The target is bacterial 7,8-dihydroneopterin aldolase.

Target sequence: MTDRLLLDDVRFYGQHGVTPAEREVGAWYSVDAELGIDLSAACVSDDLAATIDYHRVAQRIVEIGTGPPVNLIERLAGMIAESLLREFPARDVRVRVRKLTPPLGFIGTPGVELMRTR

Starting nanobody, numbered sequentially along the chain: QVQLVESGGGLVQAGGSLRLSCAASGNVRNVLIMGWYRQTPGSQRELVATIHYYPFLPAGNTNYVDSVKGRFTISGDNAKNTVYLQMSSLKPEDTAVYYCNLIQADPDTLDVTHYWGQGTQVTVSS

Structure prediction before any mutation:
């Protein structure tokens, strides 16, 4: 079964980074998440209990992203992936975190993508 | 344009308490974060505490630098565009100028603007 729940472009403003100056400035972050789950029952029953509530997933992503600062977007992505696997009935997750900063000529939107399985 | 005014600083003995206030006025809207930073002469400005506001979170999400956890509490009244810093168990190391910070977005362009207050002095004597 290859069914997936998708959330694209979950945004939050976070103050992550290695240097104090980088953290003070902050940035918008965009998170895409895919959660592997069998959606067969929900497709028939129309019952929220048979699926994952994507509002709860988005809320959890924002809670993590606006929580205690971290140094690396890799760490942020890892925390999100770990929490989604632990807290929701997903078999696997794919999480992509991108830091949305105005371009300064070198890098548009650096990001990381992680895959984790139960 | 947004203006931030800090108040509540002063001289206090070690172990004492102070409550800082920061009121925002002007064209205040779409507040994402309010917070407190501090600076001593010759050092970079240091984060103390922030509170993040999101509509679907039941309360503001708060963050603290490790050195103040358990001693300082940030709180806010988003309806009045005011943030507070309750400082308890003050130490001489807490002596600094404390600055209020506000971050808001332009909903049309998604640009983010930082506003800073002029600072309030906190001096903790031994």
């Amino acid at each position: 079964m290859t069914d997936r729940l998708l959330l694209d472009d979950v945004r939050f403003y976070g103050q992550h980074g290695v240097t104090p100056a980088e953290r003070e400035v902050g940035a918008w972050y965009s998170v895409d998440a895919e959660l592997g789950i069998d959606l067969s029952a929900a497709c028939v029953s129309d019952d929220l209990a048979a699926t994952i509530d994507y509002h709860r997933v988005a809320q959890r992503i924002v809670e993590i992203g606006t929580g205690p600062p971290v140094n690396l977007i890799e760490r942020l992505a890892g925390m999100i992936a770990e929490s989604l696997l632990r807290e929701f009935p997903a078999r696997d997750v794919r999480v992509r975190v991108r830091k949305l900063t105005p371009p300064l000529g070198f890098i548009g939107t650096p990001g990381v993508e992680l895959m984790r399985t139960r | 344009q947004v203006q931030l005014v800090e108040s509540g600083g002063g001289l206090v003995q070690a172990g004492g308490s102070l409550r800082l206030s920061c009121a925002a006025s002007g064209n205040v809207r779409n507040v994402l974060i309010m917070g407190w930073y501090r600076q001593t002469p010759g050092s970079q400005r240091e984060l103390v505490a922030t509170i993040h506001y999101y509509p679907f979170l039941p309360a503001g999400n708060t963050n603290y630098v490790d050195s103040v956890k358990g001693r300082f509490t940030i709180s806010g009244d988003n309806a009045k565009n005011t943030v507070y810093l309750q400082m308890s168990s003050l130490k001489p190391e807490d002596t600094a100028v404390y600055y209020c910070n506000l971050i808001q977005a332009d909903p049309d362009t998604l640009d983010v603007t930082h506003y800073w207050g002029q600072g309030t002095q906190v001096t903790v004597s031994s």

All the structures and binding outcomes here come from computation, and none has been measured.

When Phe56Leu/Leu110Gly is applied, binding is predicted to strengthen. In CDR2, Phe56 lies against target Val62 and makes a backbone hydrogen bond to Gln59. Leu56 instead packs against Ala58 and Gln59 of that helix, while binder Leu57 takes over Val62. In CDR3, Gly110 loses a backbone hydrogen bond to target Trp28. The helix repacking may explain the gain, though neither mutation is tested alone. This mutant becomes the incumbent, the design on which further mutations are made.

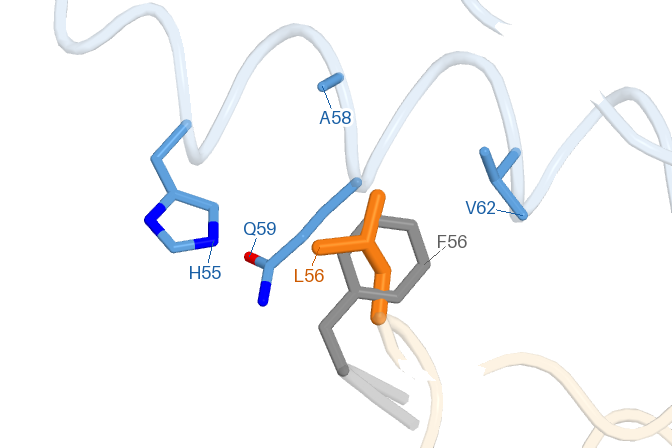
Phe56Leu beside target His55, Ala58, Gln59 and Val62, with the old side chain gray, the new one orange and target residues blue. The close-ups each come from a single predicted structure, whose polar contacts are dashed; some don't hold up in repeat predictions, and the text doesn't count them.

On this prediction, Leu32Phe/Val112Ile would make binding much weaker than the incumbent's. In CDR1, Leu32 touches both Tyr13 and Trp28 on the target's strands, whereas Phe32 keeps only Trp28. Ile112, in CDR3, reaches both rings just as valine does. One lost contact hardly explains so large a drop.

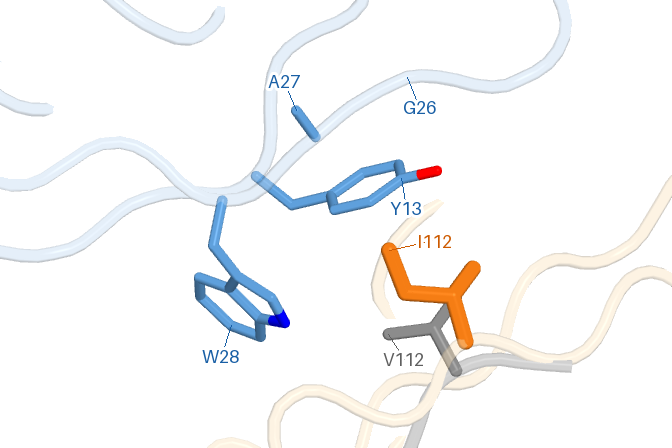
Val112Ile beside target Tyr13, Gly26, Ala27 and Trp28.

What His52Leu/Ala105Met does to predicted binding, relative to the incumbent, is reduce it sharply. Leu52 in CDR2 still rests on target Thr66, and Met105 in CDR3 packs against target Trp28, which alanine only grazes. The contacts offer no clear reason for the loss.

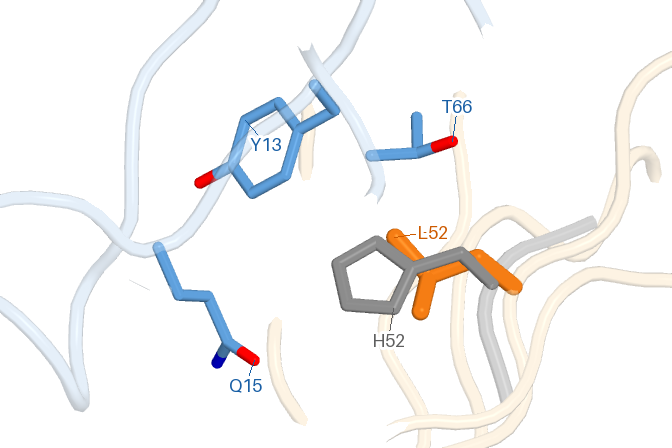
His52Leu with target Tyr13, Gln15 and Thr66.

Given Tyr54His/Val112Leu, the mutant is expected to surpass the incumbent in binding. In CDR2, His54 keeps tyrosine's contacts with target Phe12 and Val62, and replaces packing against Arg11 with a hydrogen bond to its backbone. A compact ring with polar nitrogens plausibly suits this mix of hydrophobic surface and accessible main chain. Leu112 keeps target Tyr13 but leaves Trp28. Binder His114 gains a bond to the target's Glu24 backbone, while framework Tyr37 and Arg45 release their contacts with target Gln15 and Glu24. Both mutations are carried forward.

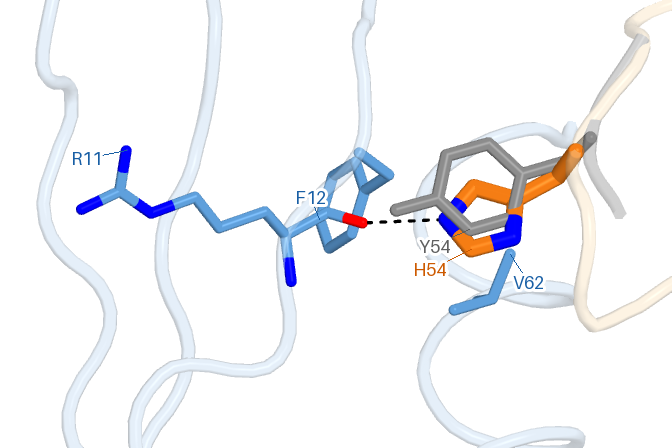
Tyr54His with target Arg11, Phe12 and Val62.

If the binder takes on Leu57Ile/Ile103Leu, its modelled engagement with the target will likely be preserved. Each isomer does its predecessor's job, Ile57 against target Val62 and Glu63, and Leu103, in CDR3, against target Tyr13. Framework Arg45 regains its salt bridge to target Glu24 with no net benefit, and the incumbent stays.

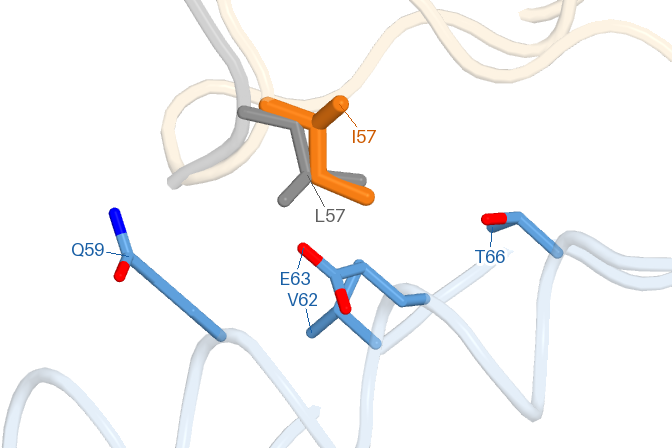
Leu57Ile beside target Gln59, Val62, Glu63 and Thr66.

When Leu32Arg/Ile103Thr is applied, predicted binding should persist about unchanged. Both new side chains only brush target Tyr13, and position 32 lets go of target Trp28. Binder Val31 now meets that tyrosine and binder Tyr37 returns to target Gln15 and Glu24, which may compensate. Neither mutation is kept.

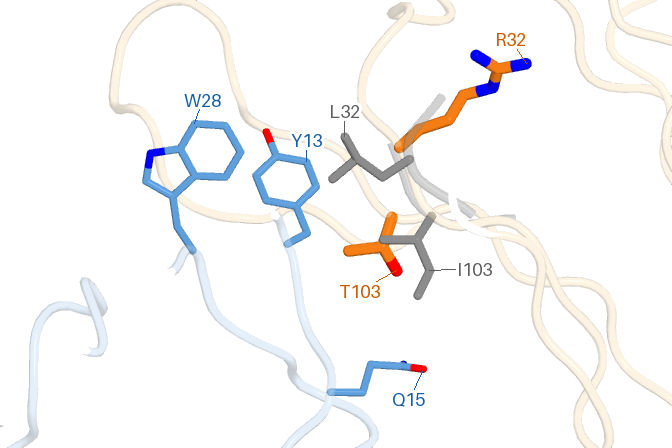
Leu32Arg/Ile103Thr with target Tyr13, Gln15 and Trp28.

By this prediction, His52Thr/His54Val would leave binding far weaker. Thr52 maintains the contact with target Thr66, but Val54 holds only target Val62, giving up Phe12 and the Arg11 backbone bond. Binder His114 also loses its bond to target Glu24. Valine is short and has no polar group, making position 54 the likelier culprit.

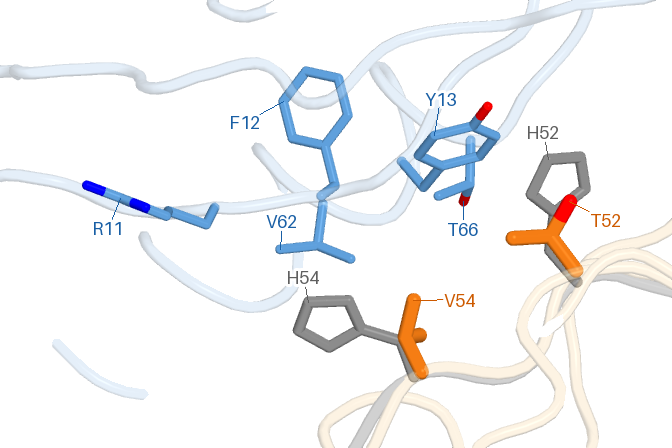
His52Thr/His54Val with target Arg11, Phe12, Tyr13, Val62 and Thr66.

The computed effect of Leu56Lys/Leu112Phe is to reduce binding relative to the incumbent. Phe112 extends beyond target Tyr13 to Val25, Gly26, Ala27 and Trp28. Lys56, however, trades target Ala58 and the backbone bond to Gln59 for Val62, and framework Asn61 stops packing against target Thr66. The losses along the helix may outweigh the ring's wider reach.

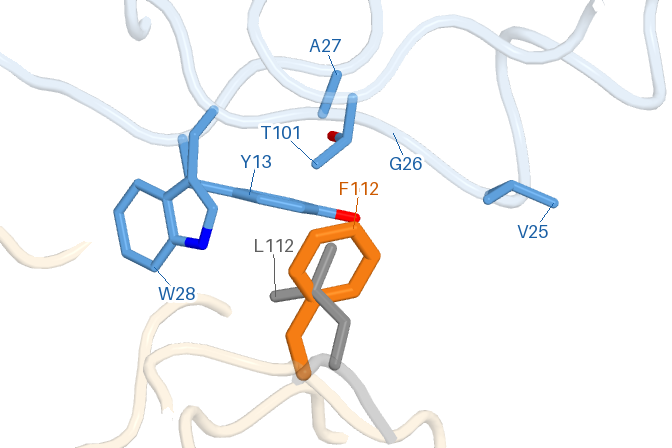
Leu112Phe with target Tyr13, Val25 through Trp28, and Thr101.

Given His52Phe/Gly110Pro, the mutant is expected to roughly equal the incumbent in binding. Phe52 keeps target Thr66 and adds Tyr13 and Gln15. Gly110 has a backbone hydrogen bond to target Trp28 in the current incumbent, whereas proline, which restricts the backbone and lacks an amide hydrogen, makes no lasting contact. Gain and loss may cancel, and the incumbent stands.

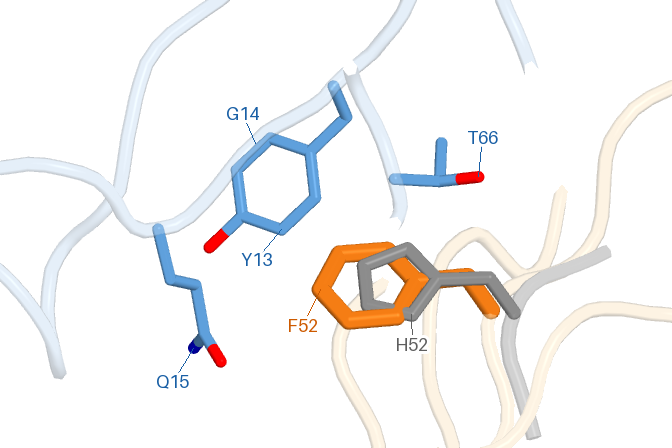
His52Phe beside target Tyr13, Gly14, Gln15 and Thr66.

If the binder takes on His54Val/His114Asn, its engagement is predicted to be severely impaired. Val54 touches target Val62 and Thr66 but again lacks Phe12 and the Arg11 bond. In CDR3, Asn114 keeps the bond to the target's Glu24 backbone while losing histidine's packing and hydrogen bond at Val25. Either loss could contribute.

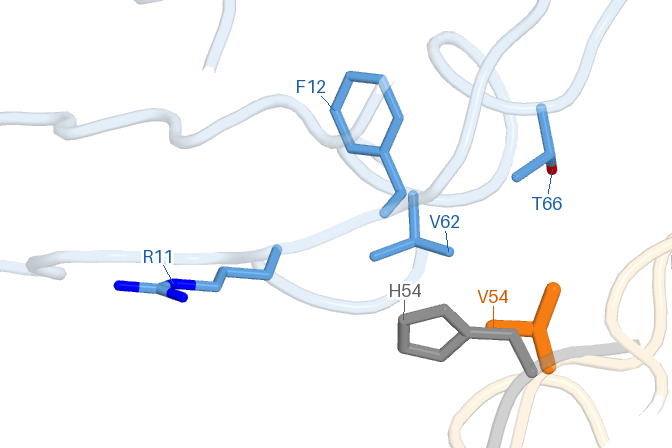
His54Val with target Arg11, Phe12, Val62 and Thr66.

With Leu32Arg/His54Ile applied, computed binding should weaken greatly. Arg32 again only skims target Tyr13, a change tolerated earlier alongside Ile103Thr. Ile54 preserves packing against target Phe12 and Val62, but its side chain cannot bond to the Arg11 backbone. This suggests that hydrophobic contact alone does not replace histidine.

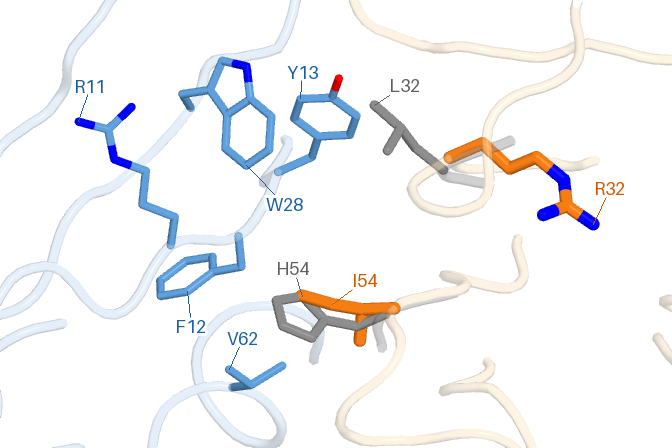
Leu32Arg/His54Ile with target Arg11, Phe12, Tyr13, Trp28 and Val62.

On this prediction, Ile33Met/His54Tyr would make binding much weaker. In CDR1, Met33 exchanges isoleucine's packing against target Tyr13 for glancing contacts with Tyr13 and Gln15. The restored Tyr54 meets target Phe12 and Val62 without the Arg11 bond. The nanobody also shifts on the target, so the damage is hard to apportion.

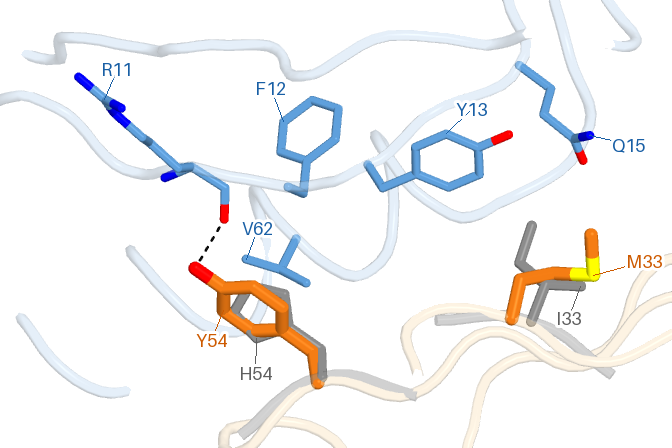
Ile33Met/His54Tyr with target Arg11, Phe12, Tyr13, Gln15 and Val62.

What His52Asn/Ala105Trp/Leu112Phe does to modelled binding, relative to the incumbent, is improve it. Asn52 stays against target Thr66 and adds a hydrogen bond to its backbone. Trp105 packs against target Trp28, which alanine scarcely reaches, and Phe112 again spreads from target Tyr13 across Val25 to Trp28. Large rings plausibly suit this aromatic patch, which casts suspicion on Lys56 in the earlier Phe112 mutant. No single mutation can claim the gain, and all three pass into the new incumbent.

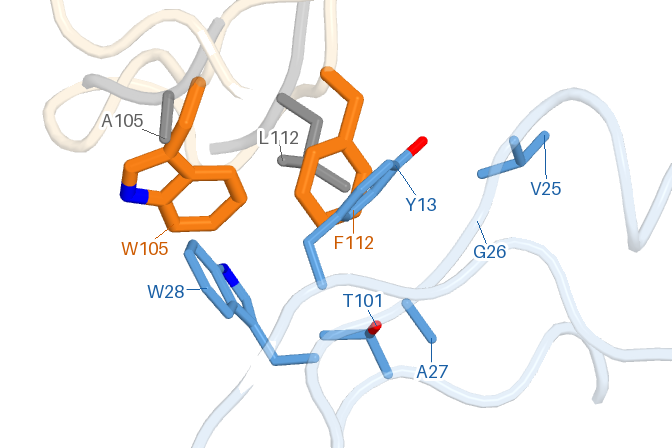
Ala105Trp/Leu112Phe with target Tyr13, Val25 through Trp28, and Thr101.

Given Ile33Thr/Asn52Ser/Leu57Arg, the mutant is expected to fall far short of the incumbent in binding. The outgoing residues contact target Tyr13, Thr66, and Val62 with Glu63, respectively. The mutant cannot be placed reliably on the target, so its contacts are unknown, though making two hydrophobic contact residues polar may be costly.

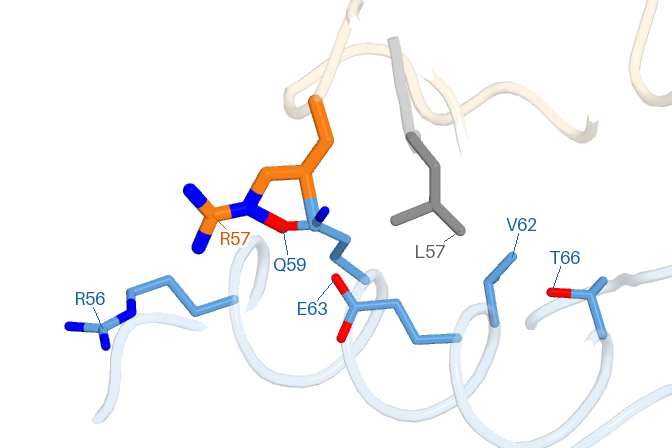
Leu57Arg with target Arg56, Gln59, Val62, Glu63 and Thr66.

If the binder takes on Phe112Trp/His114Asn, its predicted engagement will likely be impaired. Trp112 hydrogen-bonds to target Tyr13, keeps Trp28 and reaches Thr101, but abandons Val25, Gly26 and Ala27. Asn114 retains the bond to the target's Glu24 backbone without histidine's packing there. Binder Asn52 and Asn61 also lose their bonds to the target's Thr66 backbone. The new contacts apparently do not repay these losses.

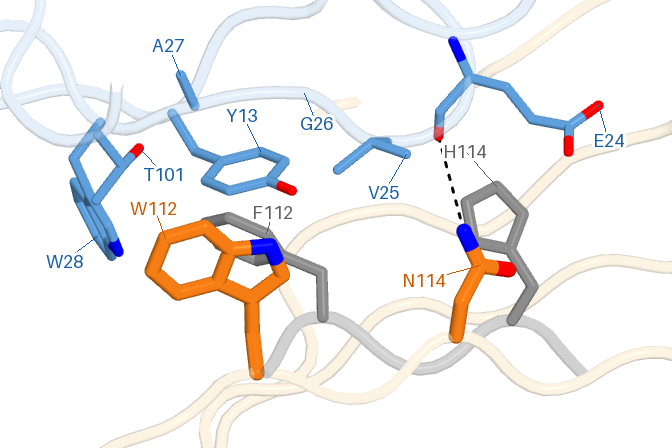
Phe112Trp/His114Asn with target Tyr13, Glu24 through Trp28, and Thr101.

The best design overall therefore carries His52Asn/Tyr54His/Phe56Leu/Ala105Trp/Leu110Gly/Val112Phe. Its interface is confidently modelled, and it is predicted to bind far better than the starting nanobody.

Final sequence: QVQLVESGGGLVQAGGSLRLSCAASGNVRNVLIMGWYRQTPGSQRELVATINYHPLLPAGNTNYVDSVKGRFTISGDNAKNTVYLQMSSLKPEDTAVYYCNLIQWDPDTGDFTHYWGQGTQVTVSS

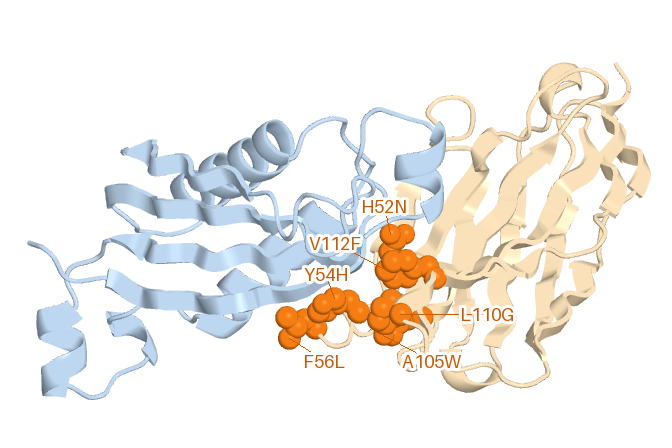
The final complex, with the target pale blue, the binder pale orange and side chains that differ from the start as orange spheres.

The predictions favor a binder that covers two neighboring surfaces, although every preference is inferred from mutations made in combination. The first is the target's Ala58 to Thr66 helix with nearby Arg11 and Phe12. Here the best-supported choice is histidine at binder position 54, which both packs and bonds to the target's backbone. Around it, the favored binder has leucine at 56, leucine or isoleucine at 57, and asparagines at 52, 61 and 63 bonding to the backbone of target Thr66.

The second surface is target Tyr13 with Glu24 to Trp28. It appears to suit binder Trp105 and Phe112, flanked by aliphatic residues at 32, 33 and 103 and by His114, though 32 and 103 tolerate polar replacements together. The framework salt bridge to target Glu24 seems dispensable. The predictions disfavor combinations that replace binder His54, Ile33 or His114, put positive charges at 56 or 57, or enlarge Phe112 to tryptophan.